Student: The target is a homing endonuclease LAGLIDADG domain-containing protein from unclassified Aureispira.

Target sequence: MNLDHLLPKTPKPPKAVIYSYIDGSGNAYYITKDLIQYDPMTAKHSSSGFYDGGKAAKVVLSSKQFETIEVIIQQVRQNDSDHILNRVKGSGQVRLHNENECFILGYNTTSKKDLEVIFKKMITT

Starting nanobody, numbered sequentially along its chain: QVQLQESGGGLVQPGGSLRLSCAASGSISGVNSVGWYRQAPGKQREPVAISLRGGPPHYAEPVKGRFTISRDNAQNKVYLQMNSLKPEDTAVYYCWLLDAAEAWVSWGQGTQVTVSS

All structures and binding outcomes here are computed, and only experiments could confirm them.

What is the verdict on the binder mutation A101→E: tighter, looser or the same?

Tutor: About the same, by prediction, so the starting design stays. In the binder's CDR3 loop, alanine and glutamate alike only graze target V117 and K121. The new negative charge forms no salt bridge with that lysine.

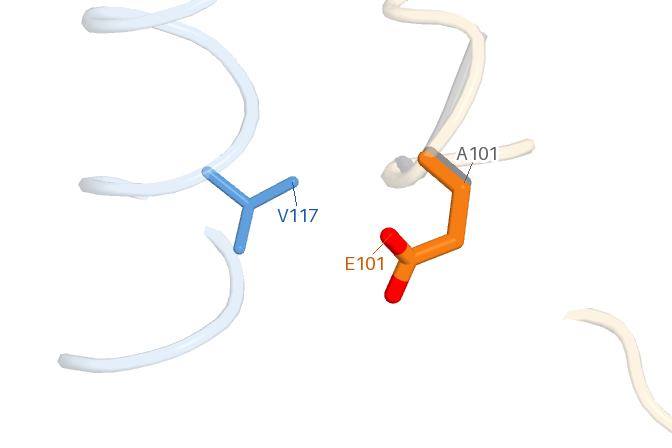
A101→E near target V117, with the old side chain gray, the new one orange and target residues blue. The close-ups each come from a single predicted structure, whose polar contacts are dashed; the text follows the consensus of the predictions, so the two can differ.

Student: Is it correct to say that the A100→V mutant outperforms the starting design?

Tutor: Yes, it is predicted to bind better, and it becomes the best design so far. Alanine at this CDR3 position rests against target D114 and I118, and valine also reaches V117. The added nonpolar contact probably outweighs the losses elsewhere: binder P47 and I50 leave target Q78, and binder V105 loses a backbone hydrogen bond to target K64.

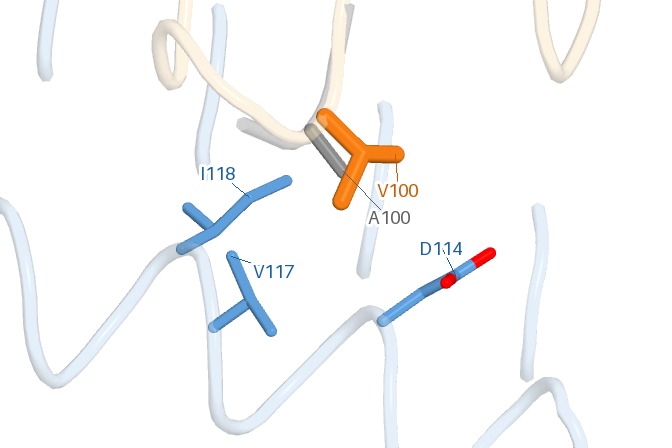
A100→V beside target D114, V117 and I118.

Student: Does A103→T represent an improvement on that?

Tutor: No, a large predicted regression, so alanine stays. In CDR3, A103 nestles against target I118, K121 and M122, whereas threonine keeps only K121. A branched, polar side chain may fit this largely nonpolar spot poorly. A new backbone hydrogen bond from binder A101 to target K121 does not compensate.

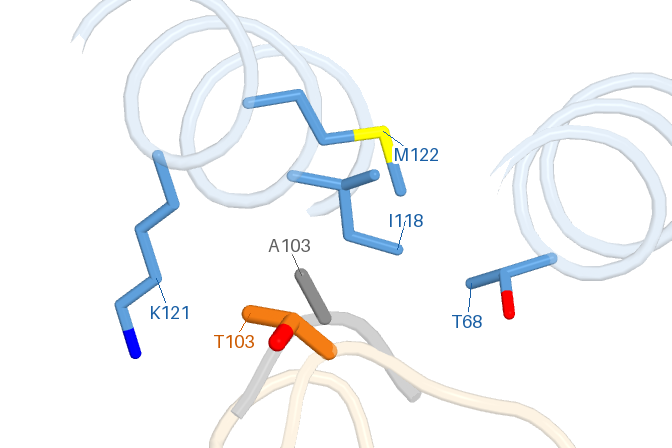
A103→T among target T68, I118, K121 and M122.

Student: Does A103→N weaken or strengthen the binder's grip?

Tutor: It greatly weakens the predicted grip and is dropped. The mutant has no reliable bound arrangement, so its contacts are unknown. Asparagine plausibly brings too much bulk and polarity to the place where alanine's methyl group meets target I118 and M122.

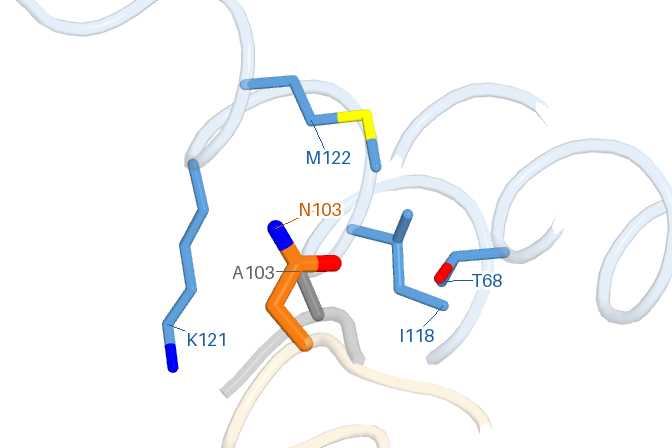
A103→N with target T68, I118, K121 and M122.

Student: Give me a verdict on H58→Y: tighter, looser or the same?

Tutor: Computed binding is about the same, and histidine stays. In CDR2, H58 lies against target Q78 and N79, hydrogen bonding to N79 and the backbone of Q78. Tyrosine touches and hydrogen bonds to Q78 alone, which suggests that this position can do without N79.

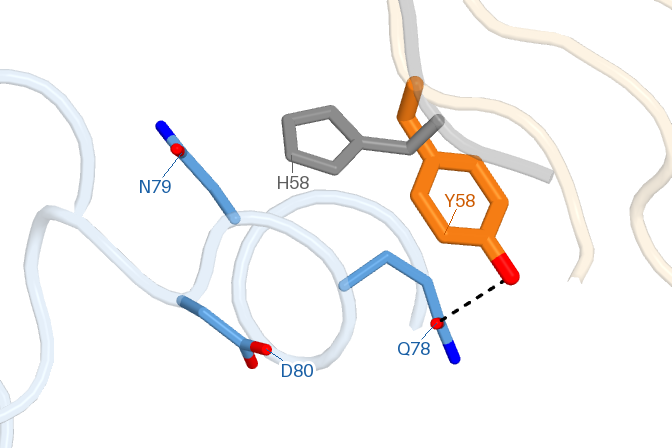
H58→Y beside target Q78, N79 and D80.

Student: Would you say L98→H outperforms the best design so far?

Tutor: No, it is expected to bind far worse and is discarded. In CDR3, L98 sits against target V71, I72 and I118, a hydrophobic patch formed by helices. No dependable complex emerges with histidine, perhaps because burying its polar ring among those side chains is costly.

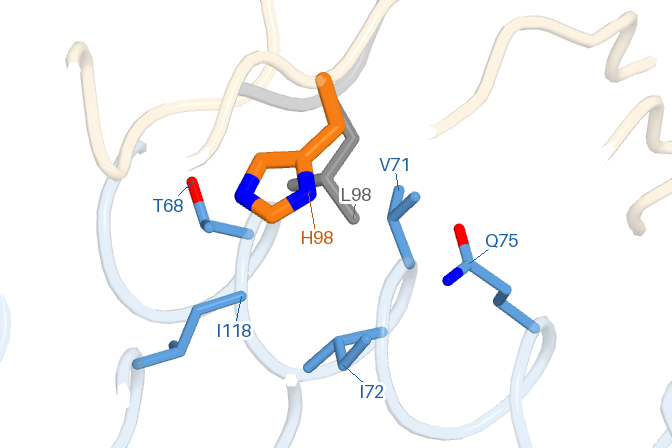
L98→H laid onto the earlier design's pose, with target T68, V71, I72, Q75 and I118.

Student: Is A103→V an improvement?

Tutor: No, modelled binding is far worse, so alanine remains. Valine still touches target I118, K121 and M122, and binder A101 gains a backbone hydrogen bond to target K121, so the contacts don't explain the loss. Since threonine, asparagine and nonpolar valine all fare badly, the likeliest common problem is size.

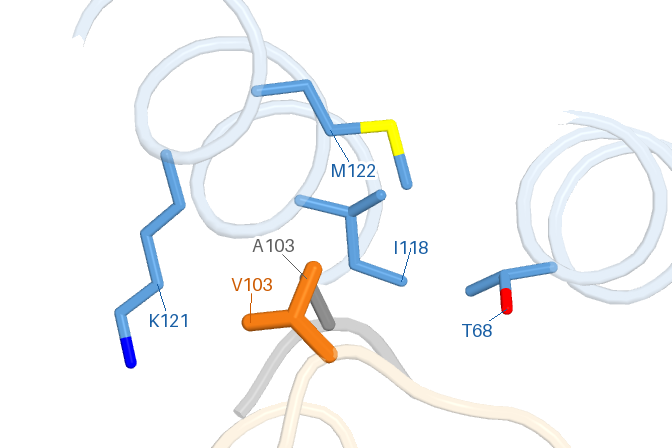
A103→V among target T68, I118, K121 and M122.

Student: Can you tell me whether V105→K weakens or strengthens the grip?

Tutor: It weakens it sharply in the predictions and is not kept. In CDR3, V105 leans on target E67 and T68, and its backbone hydrogen bonds to T68. Lysine might seem a partner for that glutamate, but the mutant cannot be placed with confidence. A long, charged chain probably doesn't fit where compact valine lies against the helix.

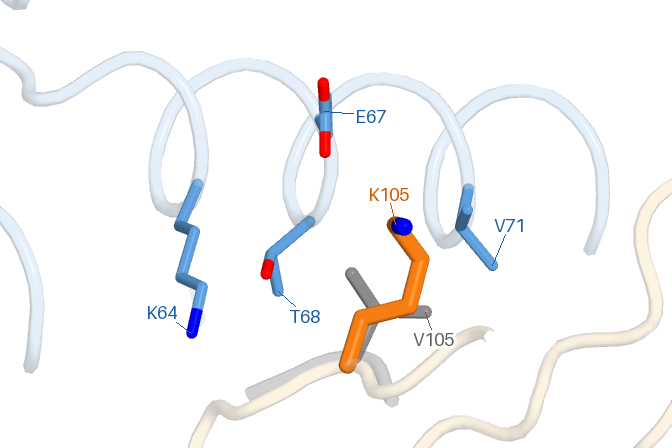
V105→K near target K64, E67, T68 and V71.

Student: Is binding tighter, looser or the same with V100→I?

Tutor: About the same, as modelled, so valine stays. Isoleucine meets the same target residues, D114, V117 and I118, while binder P47 regains contact with target Q78. The extra carbon appears to be tolerated without adding anything.

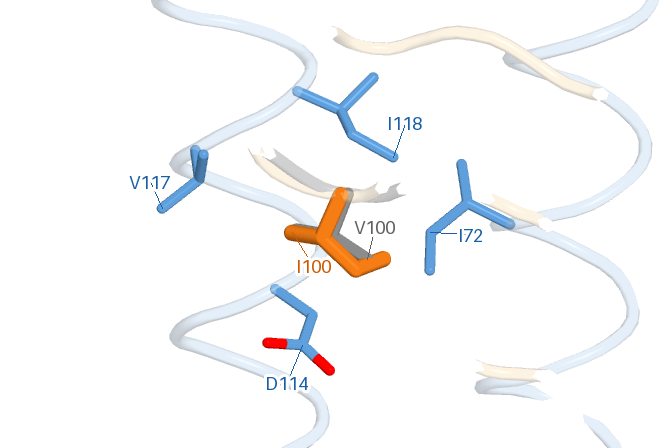
V100→I with target I72, D114, V117 and I118.

Student: Is it fair to say A101→Y outperforms the best design so far?

Tutor: No, predicted binding is on par, and alanine is retained. Tyrosine settles against target V117, which alanine only brushes. With glutamate also neutral, this position seems to lie at the rim of the interface, where the side chain matters little.

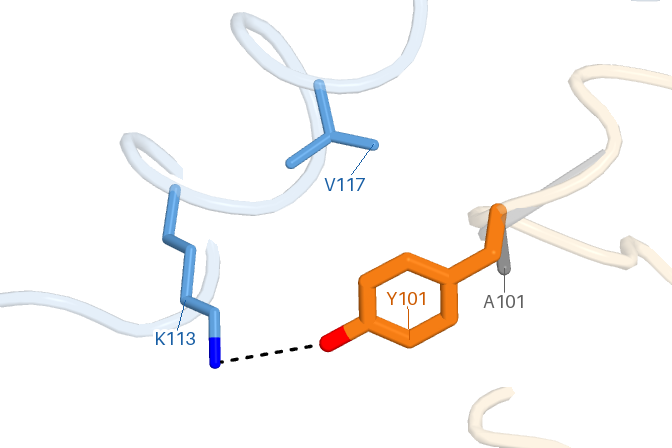
A101→Y near target K113 and V117.

Student: Does W96→E improve binding?

Tutor: No, it is a large computed setback, so tryptophan stays. This CDR3 residue covers target V71, and the glutamate mutant has no trustworthy placement on the target. Trading a broad ring for a carboxylate likely removes hydrophobic contact and puts a charge beside a nonpolar surface.

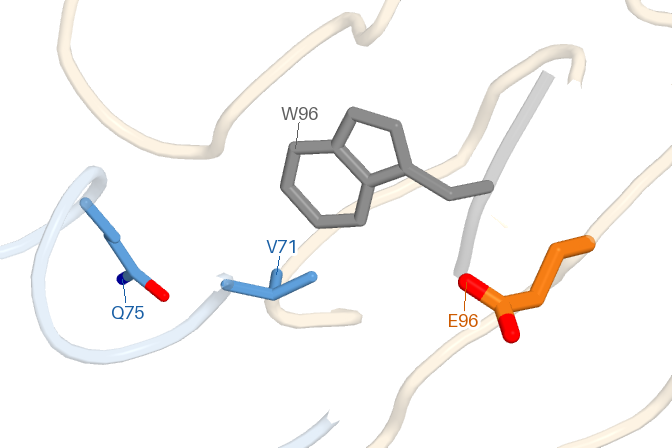
W96→E beside target V71 and Q75.

Student: Does R53→K strengthen or weaken the grip?

Tutor: It strengthens the predicted grip and joins A100→V in the best design so far. Neither arginine nor lysine at this CDR2 position makes a lasting contact with the target. Elsewhere, binder I50 returns to target Q78, binder V105 recovers its backbone hydrogen bond to target K64, and binder L98 loses target V71. The effect may be indirect, and the contacts don't clearly explain it.

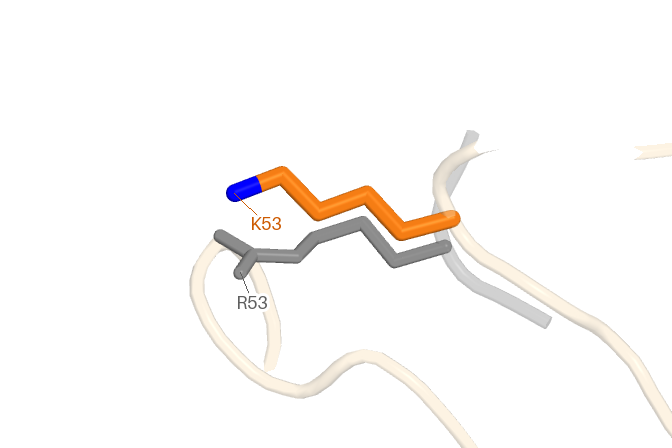
R53→K, with no target residue close enough to be drawn.

Student: What is the verdict on S33→N: tighter, looser or the same?

Tutor: Looser, by prediction, so serine stays. In CDR1, S33 touches and hydrogen bonds to target Q75. Asparagine does both and adds a hydrogen bond to target D114, but binder L52 loses contact with target Q75. The larger side chain may disturb the fit around that glutamine by more than the new bond repays.

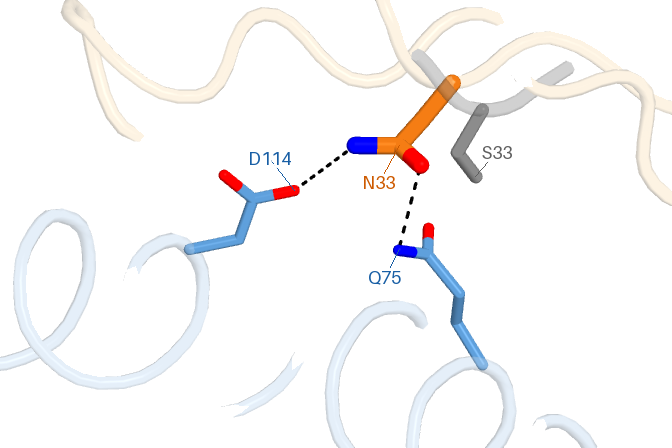
S33→N with target Q75 and D114.

Student: Does the L98→P mutant outperform the best design so far?

Tutor: No, its expected binding is far worse, and it is set aside. Leucine now contacts target I72 and I118, while proline yields no convincing complex. Proline has less reach and restricts the backbone, so it may distort CDR3. Both it and histidine point to a need for leucine's shape and nonpolar character.

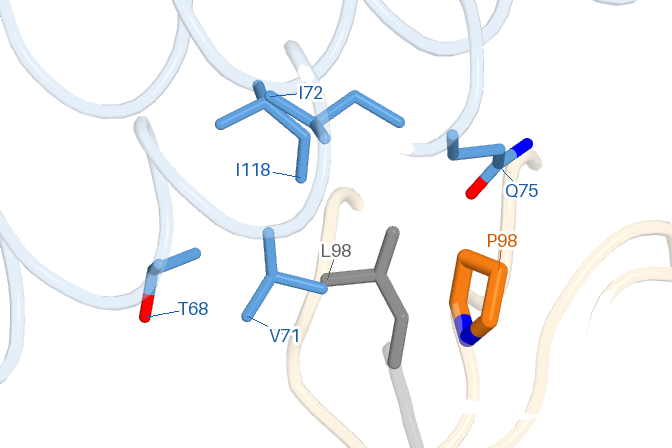
L98→P with target T68, V71, I72, Q75 and I118.

Student: Does V100→M represent an improvement?

Tutor: No, a predicted regression, so valine remains. Methionine keeps the contacts with target D114, V117 and I118, and binder A101 gains a backbone hydrogen bond to target K121. However, binder L98 loses target I118, binder A103 loses target M122, and the salt bridge from binder E102 to target K121 breaks. The longer chain seems to unsettle its neighbours in a way that valine and isoleucine do not.

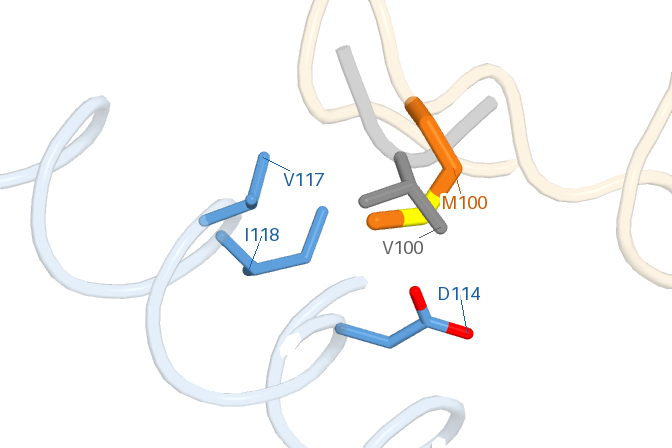
V100→M beside target D114, V117 and I118.

Student: Would I50→V weaken or strengthen the grip?

Tutor: Neither; the modelled grip is essentially unchanged, and isoleucine stays. In CDR2, I50 rests on target Q75 and Q78, which the shorter valine hardly reaches. Binder P47 picks up target Q74, so either that compensates or the lost contacts contribute little.

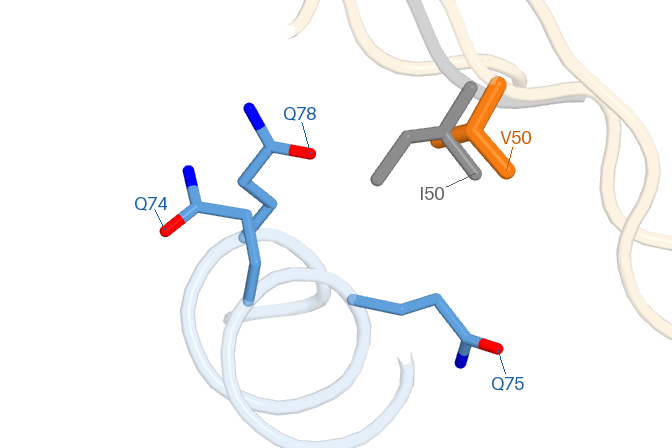
I50→V near target Q74, Q75 and Q78.

Student: And H58→L: tighter, looser or the same?

Tutor: Predicted to be about the same, so histidine is kept. Leucine still lies against target Q78 and N79 but makes none of histidine's hydrogen bonds. Binder I50 also loses target Q78, and binder L52 loses target N79. Together with the tyrosine mutant, this suggests that those hydrogen bonds add little, perhaps because water can replace them.

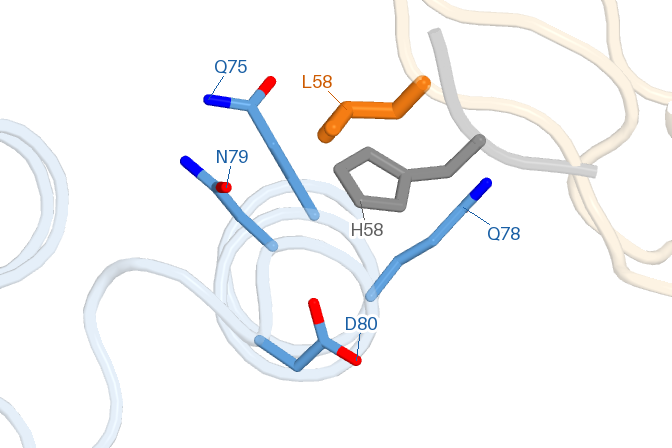
H58→L with target Q75, Q78, N79 and D80.

Student: Is it correct to say that N32→D outperforms the best design so far?

Tutor: No, computed binding is on par, and asparagine stays. In CDR1, N32 hydrogen bonds to target D114, whereas aspartate puts a like charge beside it. Binder E102 also loses its salt bridge to target K121. New contacts from binder P47 to target Q74 and from binder L98 to target V71 may offset these costs.

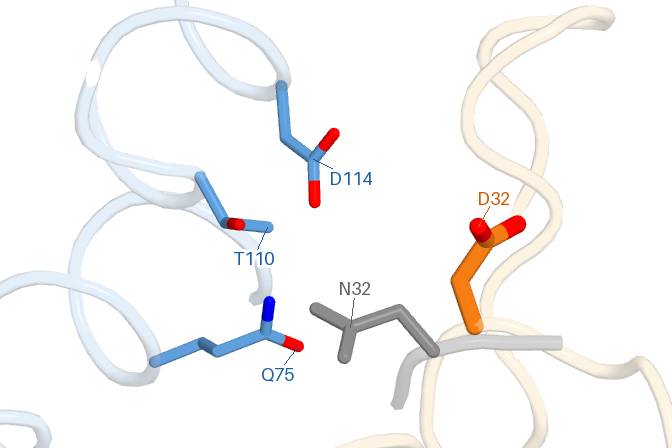
N32→D near target Q75, T110 and D114.

Student: Which design is best overall?

Tutor: The one carrying A100→V and R53→K. It is predicted to bind far better than the starting design, and its interface is modelled with confidence.

Final sequence: QVQLQESGGGLVQPGGSLRLSCAASGSISGVNSVGWYRQAPGKQREPVAISLKGGPPHYAEPVKGRFTISRDNAQNKVYLQMNSLKPEDTAVYYCWLLDVAEAWVSWGQGTQVTVSS

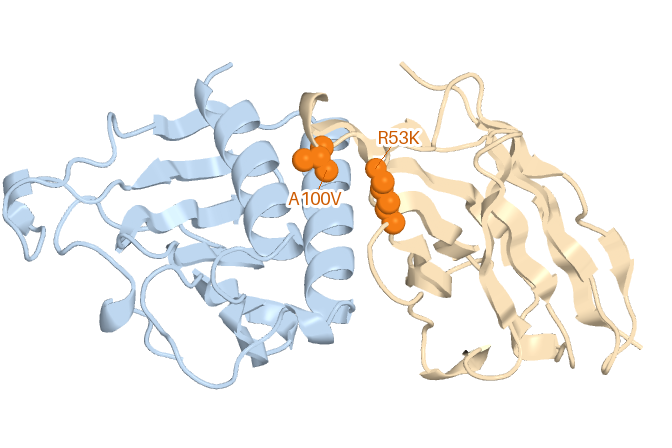
The whole final complex, with the target pale blue, the binder pale orange and the side chains from A100→V and R53→K as orange spheres.

Student: What does this target want from a binder?

Tutor: The predictions favor a closely fitted, nonpolar CDR3 against the target's helices, around T68, V71, I72, V117, I118 and M122. On the binder, that means tryptophan at 96, leucine at 98, valine or isoleucine at 100, a small alanine at 103 and valine at 105. Polar links surround this core, including binder S33 to target Q75, binder E102 to target K121 and binder W107 to target E67, though the last two are not probed by mutation. Lysine is favored over arginine at binder position 53, for unclear reasons, while positions 32, 50, 58 and 101 accept the mutations tried without gain.

The predictions argue against charge at binder positions 96 and 105, histidine or proline at 98, and extra bulk such as asparagine at 33, methionine at 100 or side chains larger than alanine at 103. An added contact appears to help only when the nonpolar core keeps its fit.